Engineer: The target is tRNA pseudouridine synthase B from Actinomycetota: MPPRGASPSGIILADKPAGPTSFAIVAAIRRRTGARTGHAGTLDPFATGLLLLLSGAATRLQARFVGLDKRYVTDIDLRATTTTGDPDGDDVEEHEAPSSDELAERLGQIRGEVELPIPAASAVKIAGERAYNLHRRGIVVEMPTRRMHVHELALESYEGGIARVELLVSSGTYIRSIAEILGGHCRTLRRTEIGPFAVEEADPETVILPEEALARLES

The starting design is a 66-residue minibinder: GRLVVTIWADPEGRVHVKANQSLADLSPLSKRSLRNQLAVAERHLTDPRDRRTLRAGRRIIERLMQ

Here is the predicted structure of the unmutated complex.
Amino acid sequence: MPPRGASPSGIILADKPAGPTSFAIVAAIRRRTGARTGHAGTLDPFATGLLLLLSGAATRLQARFVGLDKRYVTDIDLRATTTTGDPDGDDVEEHEAPSSDELAERLGQIRGEVELPIPAASAVKIAGERAYNLHRRGIVVEMPTRRMHVHELALESYEGGIARVELLVSSGTYIRSIAEILGGHCRTLRRTEIGPFAVEEADPETVILPEEALARLES
Amino acid sequence: GRLVVTIWADPEGRVHVKANQSLADLSPLSKRSLRNQLAVAERHLTDPRDRRTLRAGRRIIERLMQ
């Protein structure tokens, strides 16, 4: 018998605005429902769109949802890269934006399976003499990468050095890394789908029951 | 794998580069990623000698990627 006023366990779809952290959204839902609340993948503060939250006993189902493919729409500013790959970073390199033909060529190079750098993992280290059989310091650059899969990619518009791109990608894909490889940074980023769930159905007051949510994964 | 590039200056001040993979054989995406990482690194190094060494190493790396 549920306690008086208790919300049912299940999945909650939220449409995160730009600004707050994903954890702030989780905390707000936890406070409103009074239930244990988890998530199946965060969004950066500057990003908007779909968060899939797990409420109550449904938190046990996280593994079923975290690996789902994600769909994004992003405006990529191709006139500069930044230190973070987003609008909050400092410009690293300003340059002329590519032509439409050059951009199309770059986009073709990222379709399918690619190995791209992890944005937060780059490191420059100073290594001592011992590592190199010499009496000197060295600068060591390590480039860890992650294999990712771009299932779908569409260029929706390209004007003024800004490309609007829609992507369907495997879980764990860093859209900021894609923007960097294209020669730019994300101006905007919106997650529109997680697997069978769409941001258009987001309603933080609606709970999708576990059986219904799991059934959608089987389609 | 993981690409590792080492850049150092010898006692005469000449800059050397060593990589655990052929830089010329990197994919176009990997070459772009390496350029971006080096640019970020140059911006964040504070020791002027390290910055000079890295800047010189970047020029060598560009040649090696061709």

What does the site look like?

Analyst: It includes a largely hydrophobic target strand from Ile139 to Thr145, a loop around Ile118, and a surface bearing Thr81, Val92 and Glu180. Every residue we name with a number above 66 is the target's, and the rest are the binder's. All structures and outcomes come from computed predictions of the interface, and none is confirmed by experiment.

Engineer: What does Leu29Ala/Asn36Arg do in the binder's first helix?

Analyst: The starting design has no reliable placement on the target, so neither original residue has known partners. The modelled interface deteriorates. This variant cannot be placed either, leaving no contacts to explain the decline.

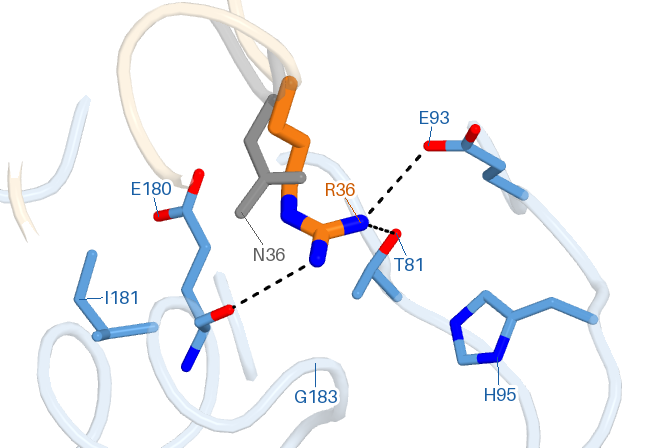
Asn36Arg is shown with target Thr81, Glu93 and Glu180, with the old side chain gray, the new one orange and target residues blue. Dashes in these pictures mark polar contacts in a single prediction; the description keeps to bonds found in a majority of the models.

Engineer: And Val5Met, in the first strand?

Analyst: Val5 has no assignable contacts, and the modelled interface is essentially unchanged. Met5 lies against target Val141 and forms a backbone hydrogen bond with it. Such a bond needs no particular side chain, which may be why methionine adds little. The start remains the running best.

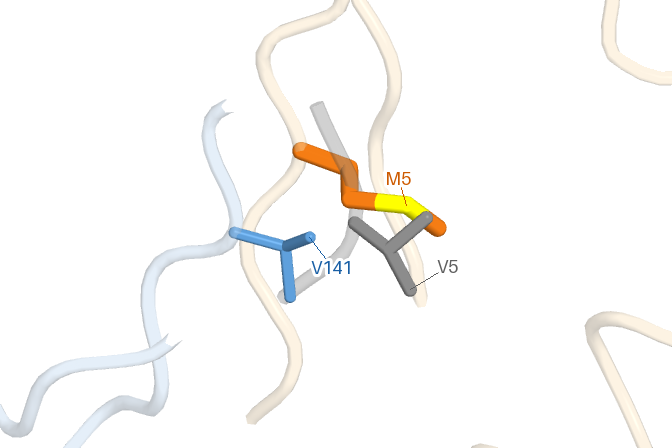
Val5Met is shown with target Val141.

Engineer: What about Arg2Ala, earlier in that strand?

Analyst: Arg2's partners are uncertain in the starting design. The modelled interface holds level. Ala2 touches target Pro144, but that small contact is apparently no advantage, and the mutation is not kept.

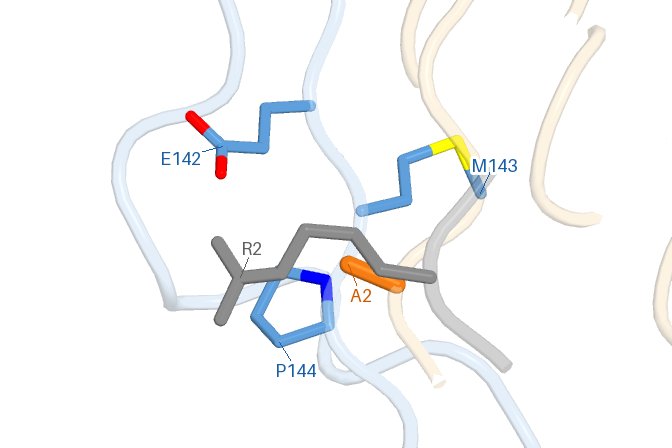
Arg2Ala appears beside target Glu142, Met143 and Pro144.

Engineer: How does Asp10Gly/Leu29Ser fare?

Analyst: Asp10 is in the first strand and Leu29 in the first helix, both without defined contacts. The modelled interface deteriorates, and the placement stays unresolved. Glycine and serine can loosen secondary structure, though neither mutation can be blamed individually.

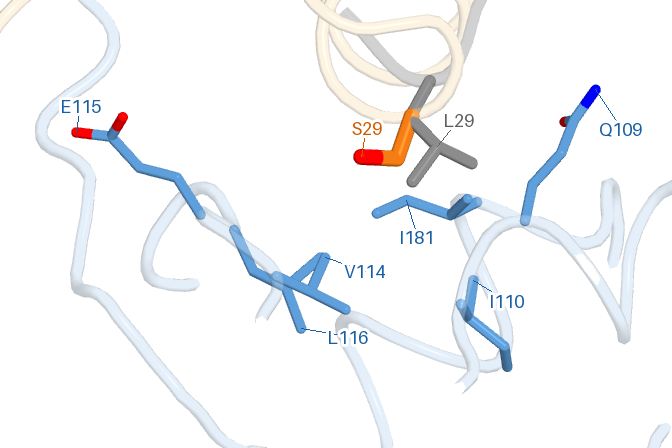
Leu29Ser is drawn with target Gln109, Ile110, Leu116 and Ile181.

Engineer: Take Val5Trp/Asp50Glu, in the first strand and second helix.

Analyst: What the valine and aspartate touch is unknown. With a bulky ring and a longer acid in their places, the modelled interface deteriorates. No trustworthy arrangement emerges to show why.

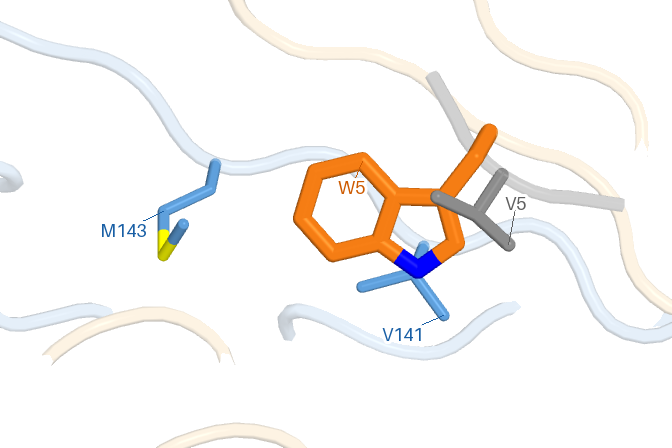
Val5Trp is shown near target Val141 and Met143.

Engineer: What happens with Arg2His/Val5Leu?

Analyst: Both strand positions begin without established partners, and the modelled interface stays about the same. His2 meets target Pro144, while Leu5 rests against target Val141 and pairs with its backbone. These contacts echo those of Ala2 and Met5, again without benefit, so the start is retained.

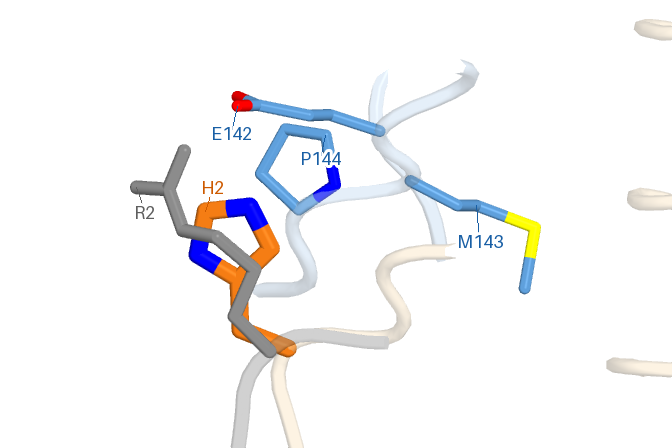
Arg2His appears with target Glu142, Met143 and Pro144.

Engineer: And Thr6Ile, which removes a hydroxyl from that strand?

Analyst: Thr6 has no dependable contacts to compare. The modelled interface shows no real change, and the binder's position remains uncertain. Both residues are beta-branched and suit strands, which may make the exchange neutral.

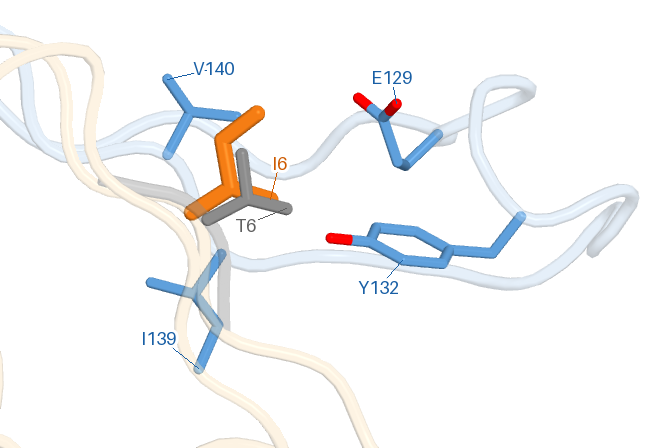
Thr6Ile is drawn with target Tyr132, Ile139 and Val140.

Engineer: Leu29Arg/Ala39Arg adds positive charge to the first helix. What follows?

Analyst: Neither old side chain can be located against the target. The modelled interface deteriorates, with no credible contacts to explain it. Each variant replacing Leu29 has fared worse, but each carries a second mutation, so the leucine's value is only suggested.

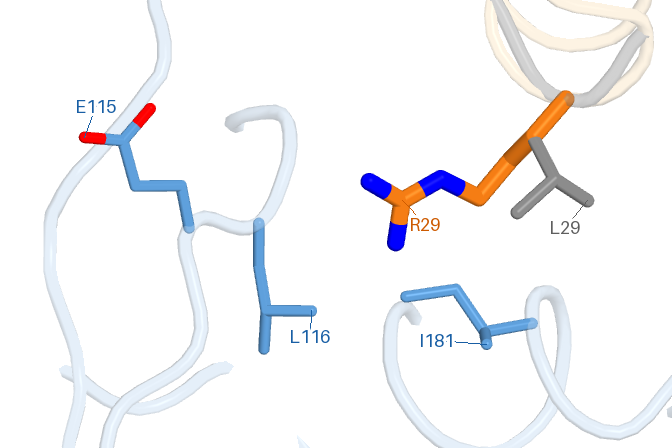
Leu29Arg is shown with target Glu115, Leu116 and Ile181, with the old binder laid onto the new pose.

Engineer: What about Pro11Gln, in the loop after the first strand?

Analyst: Pro11's partners are undetermined, and the modelled interface is much as before. Glutamine should free the backbone somewhat, but the binder still finds no definite position.

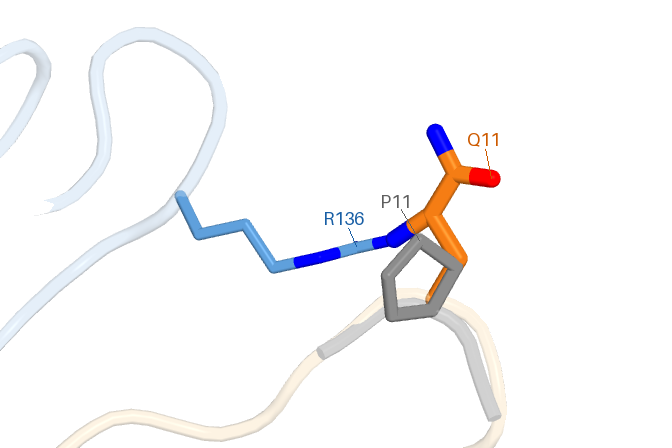
Pro11Gln appears with target Arg136.

Engineer: And Ala41Leu/Asp47Pro, in the first helix and the following loop?

Analyst: Again, the original residues have no assigned contacts. Here the modelled interface deteriorates. Extra bulk or a stiffer loop could be responsible, but without a reliable placement both are conjecture.

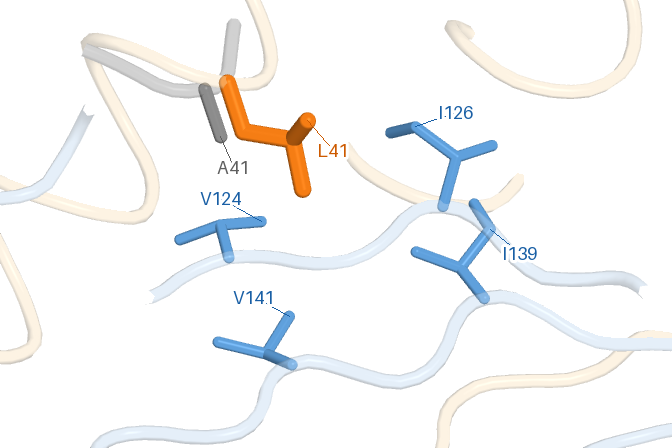
Ala41Leu is drawn with target Val124, Ile126, Ile139 and Val141.

Engineer: How does Asn36His/Gln37Arg, in the first helix, compare?

Analyst: Neither amide has identifiable partners in the start. The modelled interface improves greatly, and this variant becomes the running best. His36 hydrogen-bonds to target Thr81 and the backbone of Thr82, nestling against Thr81, Val92 and Glu180. Arg37 forms a salt bridge with target Glu180, hydrogen-bonds to the backbone of Ile118 and lies along Met143.

The pair probably anchors the helix by linking separate parts of the site. Histidine offers a flat ring with polar atoms, while arginine offers a long stem with a charged tip. This variant alone cannot divide the credit.

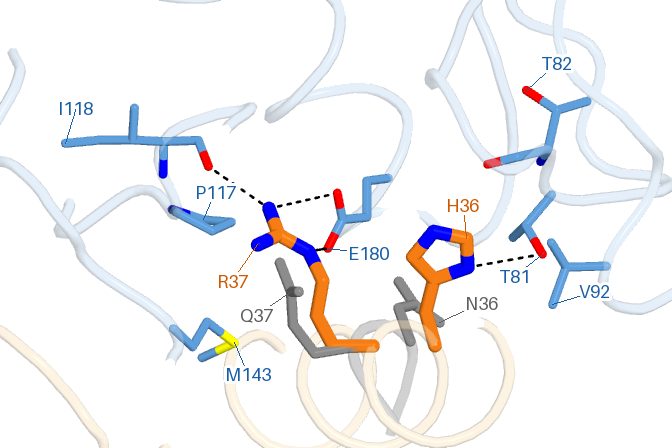
Asn36His and Gln37Arg are shown with target Thr81, Thr82, Val92, Ile118, Met143 and Glu180.

Engineer: On that background, what does Ile7Trp do?

Analyst: Ile7, in the first strand, shares a backbone hydrogen bond with target Ile139. The modelled interface deteriorates sharply, and the binder loses its defined placement. Tryptophan could make the same backbone bond in principle, so its bulk may be disturbing the strand pairing or the binder's own fold. Ile7 stays.

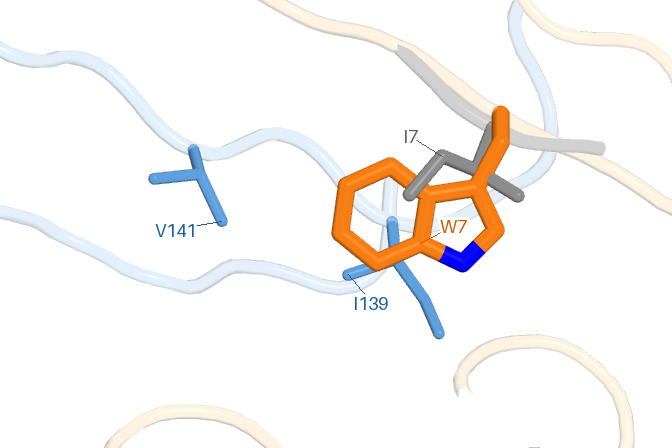
Ile7Trp appears beside target Ile139 and Val141.

Engineer: What about His36Leu/Arg37Tyr?

Analyst: His36 bonds to target Thr81 and Thr82, and Arg37 engages Glu180, Ile118 and Met143. On replacing both, the modelled interface deteriorates. Leu36 still touches target Val92 and Glu180 but loses the hydrogen bonds. Tyr37 keeps the bond to Ile118 and spreads across target Ala120 and Val141 through Pro144, without a salt bridge.

Binder Ser33 trades its bond to Glu180 for contact with Pro117, and Gly1 loses its backbone pairing with Thr145. Broader packing seems unable to repay the lost polar interactions.

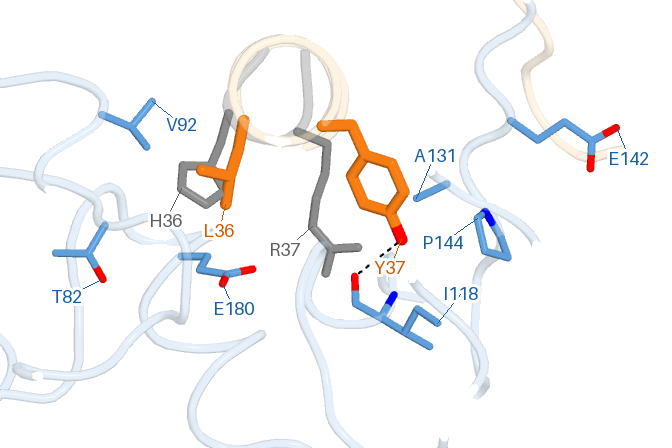
His36Leu and Arg37Tyr are drawn with target Thr82, Val92, Ile118, Glu142 and Glu180.

Engineer: And Arg2Ala/Leu54Phe?

Analyst: In the running best, Arg2 forms a salt bridge with target Glu142 and touches Pro144, while Leu54, in the second helix, only grazes Ile139. The modelled interface improves, and both mutations are carried forward. Ala2 just brushes target Met143 through Thr145, but Phe54 settles against Ile139 and Val141.

Elsewhere, binder Leu29, Arg37 and His44 gain packing with target Arg106, Glu180 and Val124 respectively, while Ser33 leaves Met143 and Val40 leaves Thr83. The larger ring plausibly covers the hydrophobic strand better. Arg2Ala alone is neutral on the starting design, but that different background cannot settle which mutation helps here.

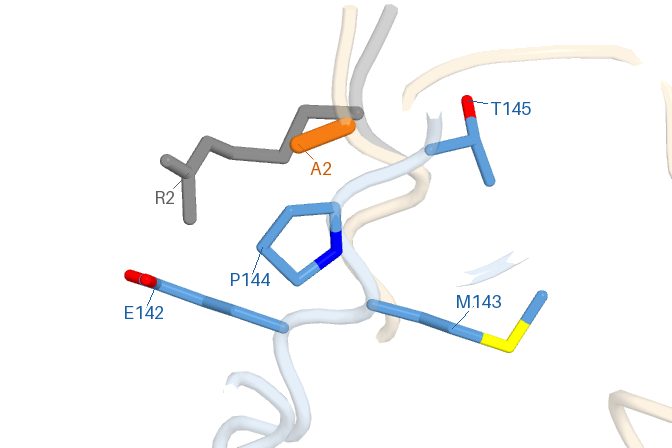
Arg2Ala is shown with target Glu142, Met143, Pro144 and Thr145.

Engineer: What does Ser30Met do in the first helix?

Analyst: Ser30 makes no persistent contact with the target. With methionine, the modelled interface improves, giving a new running best. Met30 reaches target Glu115, Pro117, Met143 and Thr145, so its flexible, nonpolar chain probably fills space that serine cannot.

Binder Pro11 also gains contact with target His135, and Leu34 with Met143. The gains appear to outweigh losing Gly1's backbone bond to Thr145 and Arg43's salt bridge with Asp90.

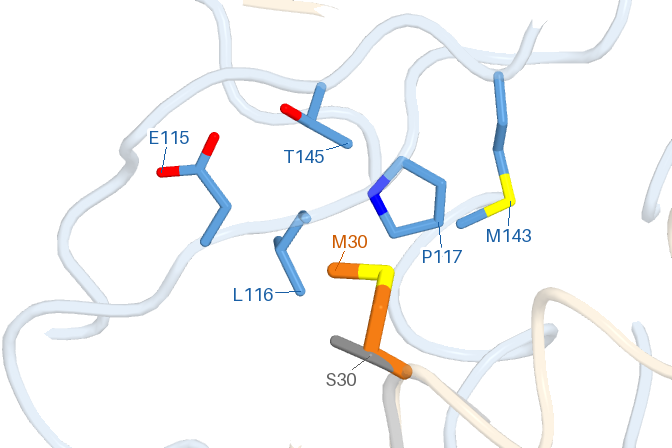
Ser30Met appears among target Glu115, Pro117, Met143 and Thr145.

Engineer: How does Arg37Tyr fare by itself?

Analyst: Arg37 pairs with target Glu180, lies against Met143 and bonds to the Ile118 backbone. The modelled interface deteriorates. Tyr37 preserves that backbone bond and touches target Pro117, Ala120, Ala123 and Val141 through Met143, but the salt bridge is gone.

The bonds from binder Ser33 to Glu180 and His36 to Thr81 also disappear, as does Met30's contact with Glu115, although Gly1 regains Thr145 and Ser33 regains Met143. Both tyrosine variants suggest that charge pairing with Glu180 matters more here than aromatic surface. Arg37 stays.

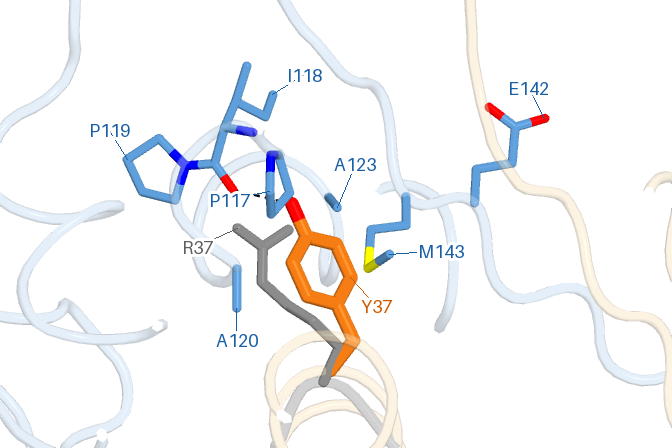
Arg37Tyr is drawn with target Pro117, Ile118, Ala120, Ala123 and Met143.

Engineer: And His36Asn, which restores the starting residue?

Analyst: His36 bonds to target Thr81 and Thr82 and fits against Thr81, Val92 and Glu180. With asparagine, the modelled interface deteriorates. Asn36 keeps only packing against Thr81, and binder Gly1's recovered bond to Thr145 does not compensate. Histidine therefore contributes in its own right, probably by combining hydrogen bonding and packing in a way that neither asparagine nor leucine matches here.

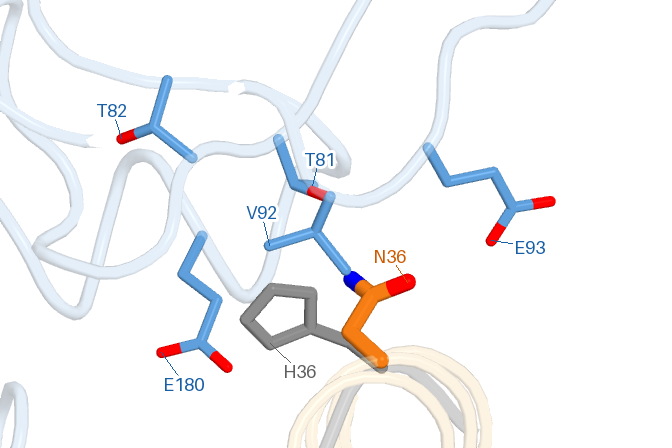
His36Asn is shown with target Thr81, Thr82, Val92 and Glu180.

Engineer: Which design ranks best overall?

Analyst: The one carrying Arg2Ala/Ser30Met/Asn36His/Gln37Arg/Leu54Phe, whose interface is confidently predicted and ranks far above the start: GALVVTIWADPEGRVHVKANQSLADLSPLMKRSLRHRLAVAERHLTDPRDRRTFRAGRRIIERLMQ

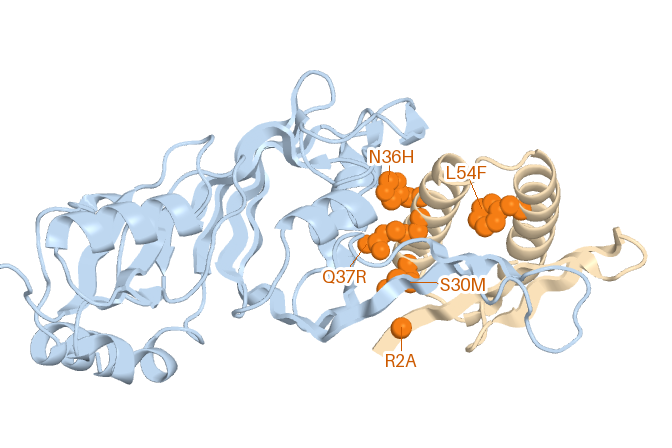
The whole final complex is shown with the target pale blue, the binder pale orange and side chains that differ from the start as orange spheres.

Engineer: What does this target want from a binder?

Analyst: The predictions favor a strand paired with the target's strand, with binder Gly1, Leu3, Val5 and Ile7 making backbone bonds to target Thr145, Met143, Val141 and Ile139. Beside it, they favor a helix with polar anchors: histidine at 36 for target Thr81 and Thr82, and arginine at 37 for Glu180 and the Ile118 backbone, supported by Ser33's bond to Glu180.

Around those anchors, they favor hydrophobic side chains with enough reach, namely methionine at 30 against target Pro117 and Met143 and, less certainly, phenylalanine at 54 against Ile139 and Val141. Binder Leu29 rests against target Arg106, Gln109 and Ile181 and seems worth keeping, whereas the salt bridge from position 2 appears dispensable.

They disfavor tryptophan at 7, asparagine at 36 and tyrosine at 37. At those helix anchors, extra packing is predicted to be a poor trade for well-placed hydrogen bonds and a matching charge.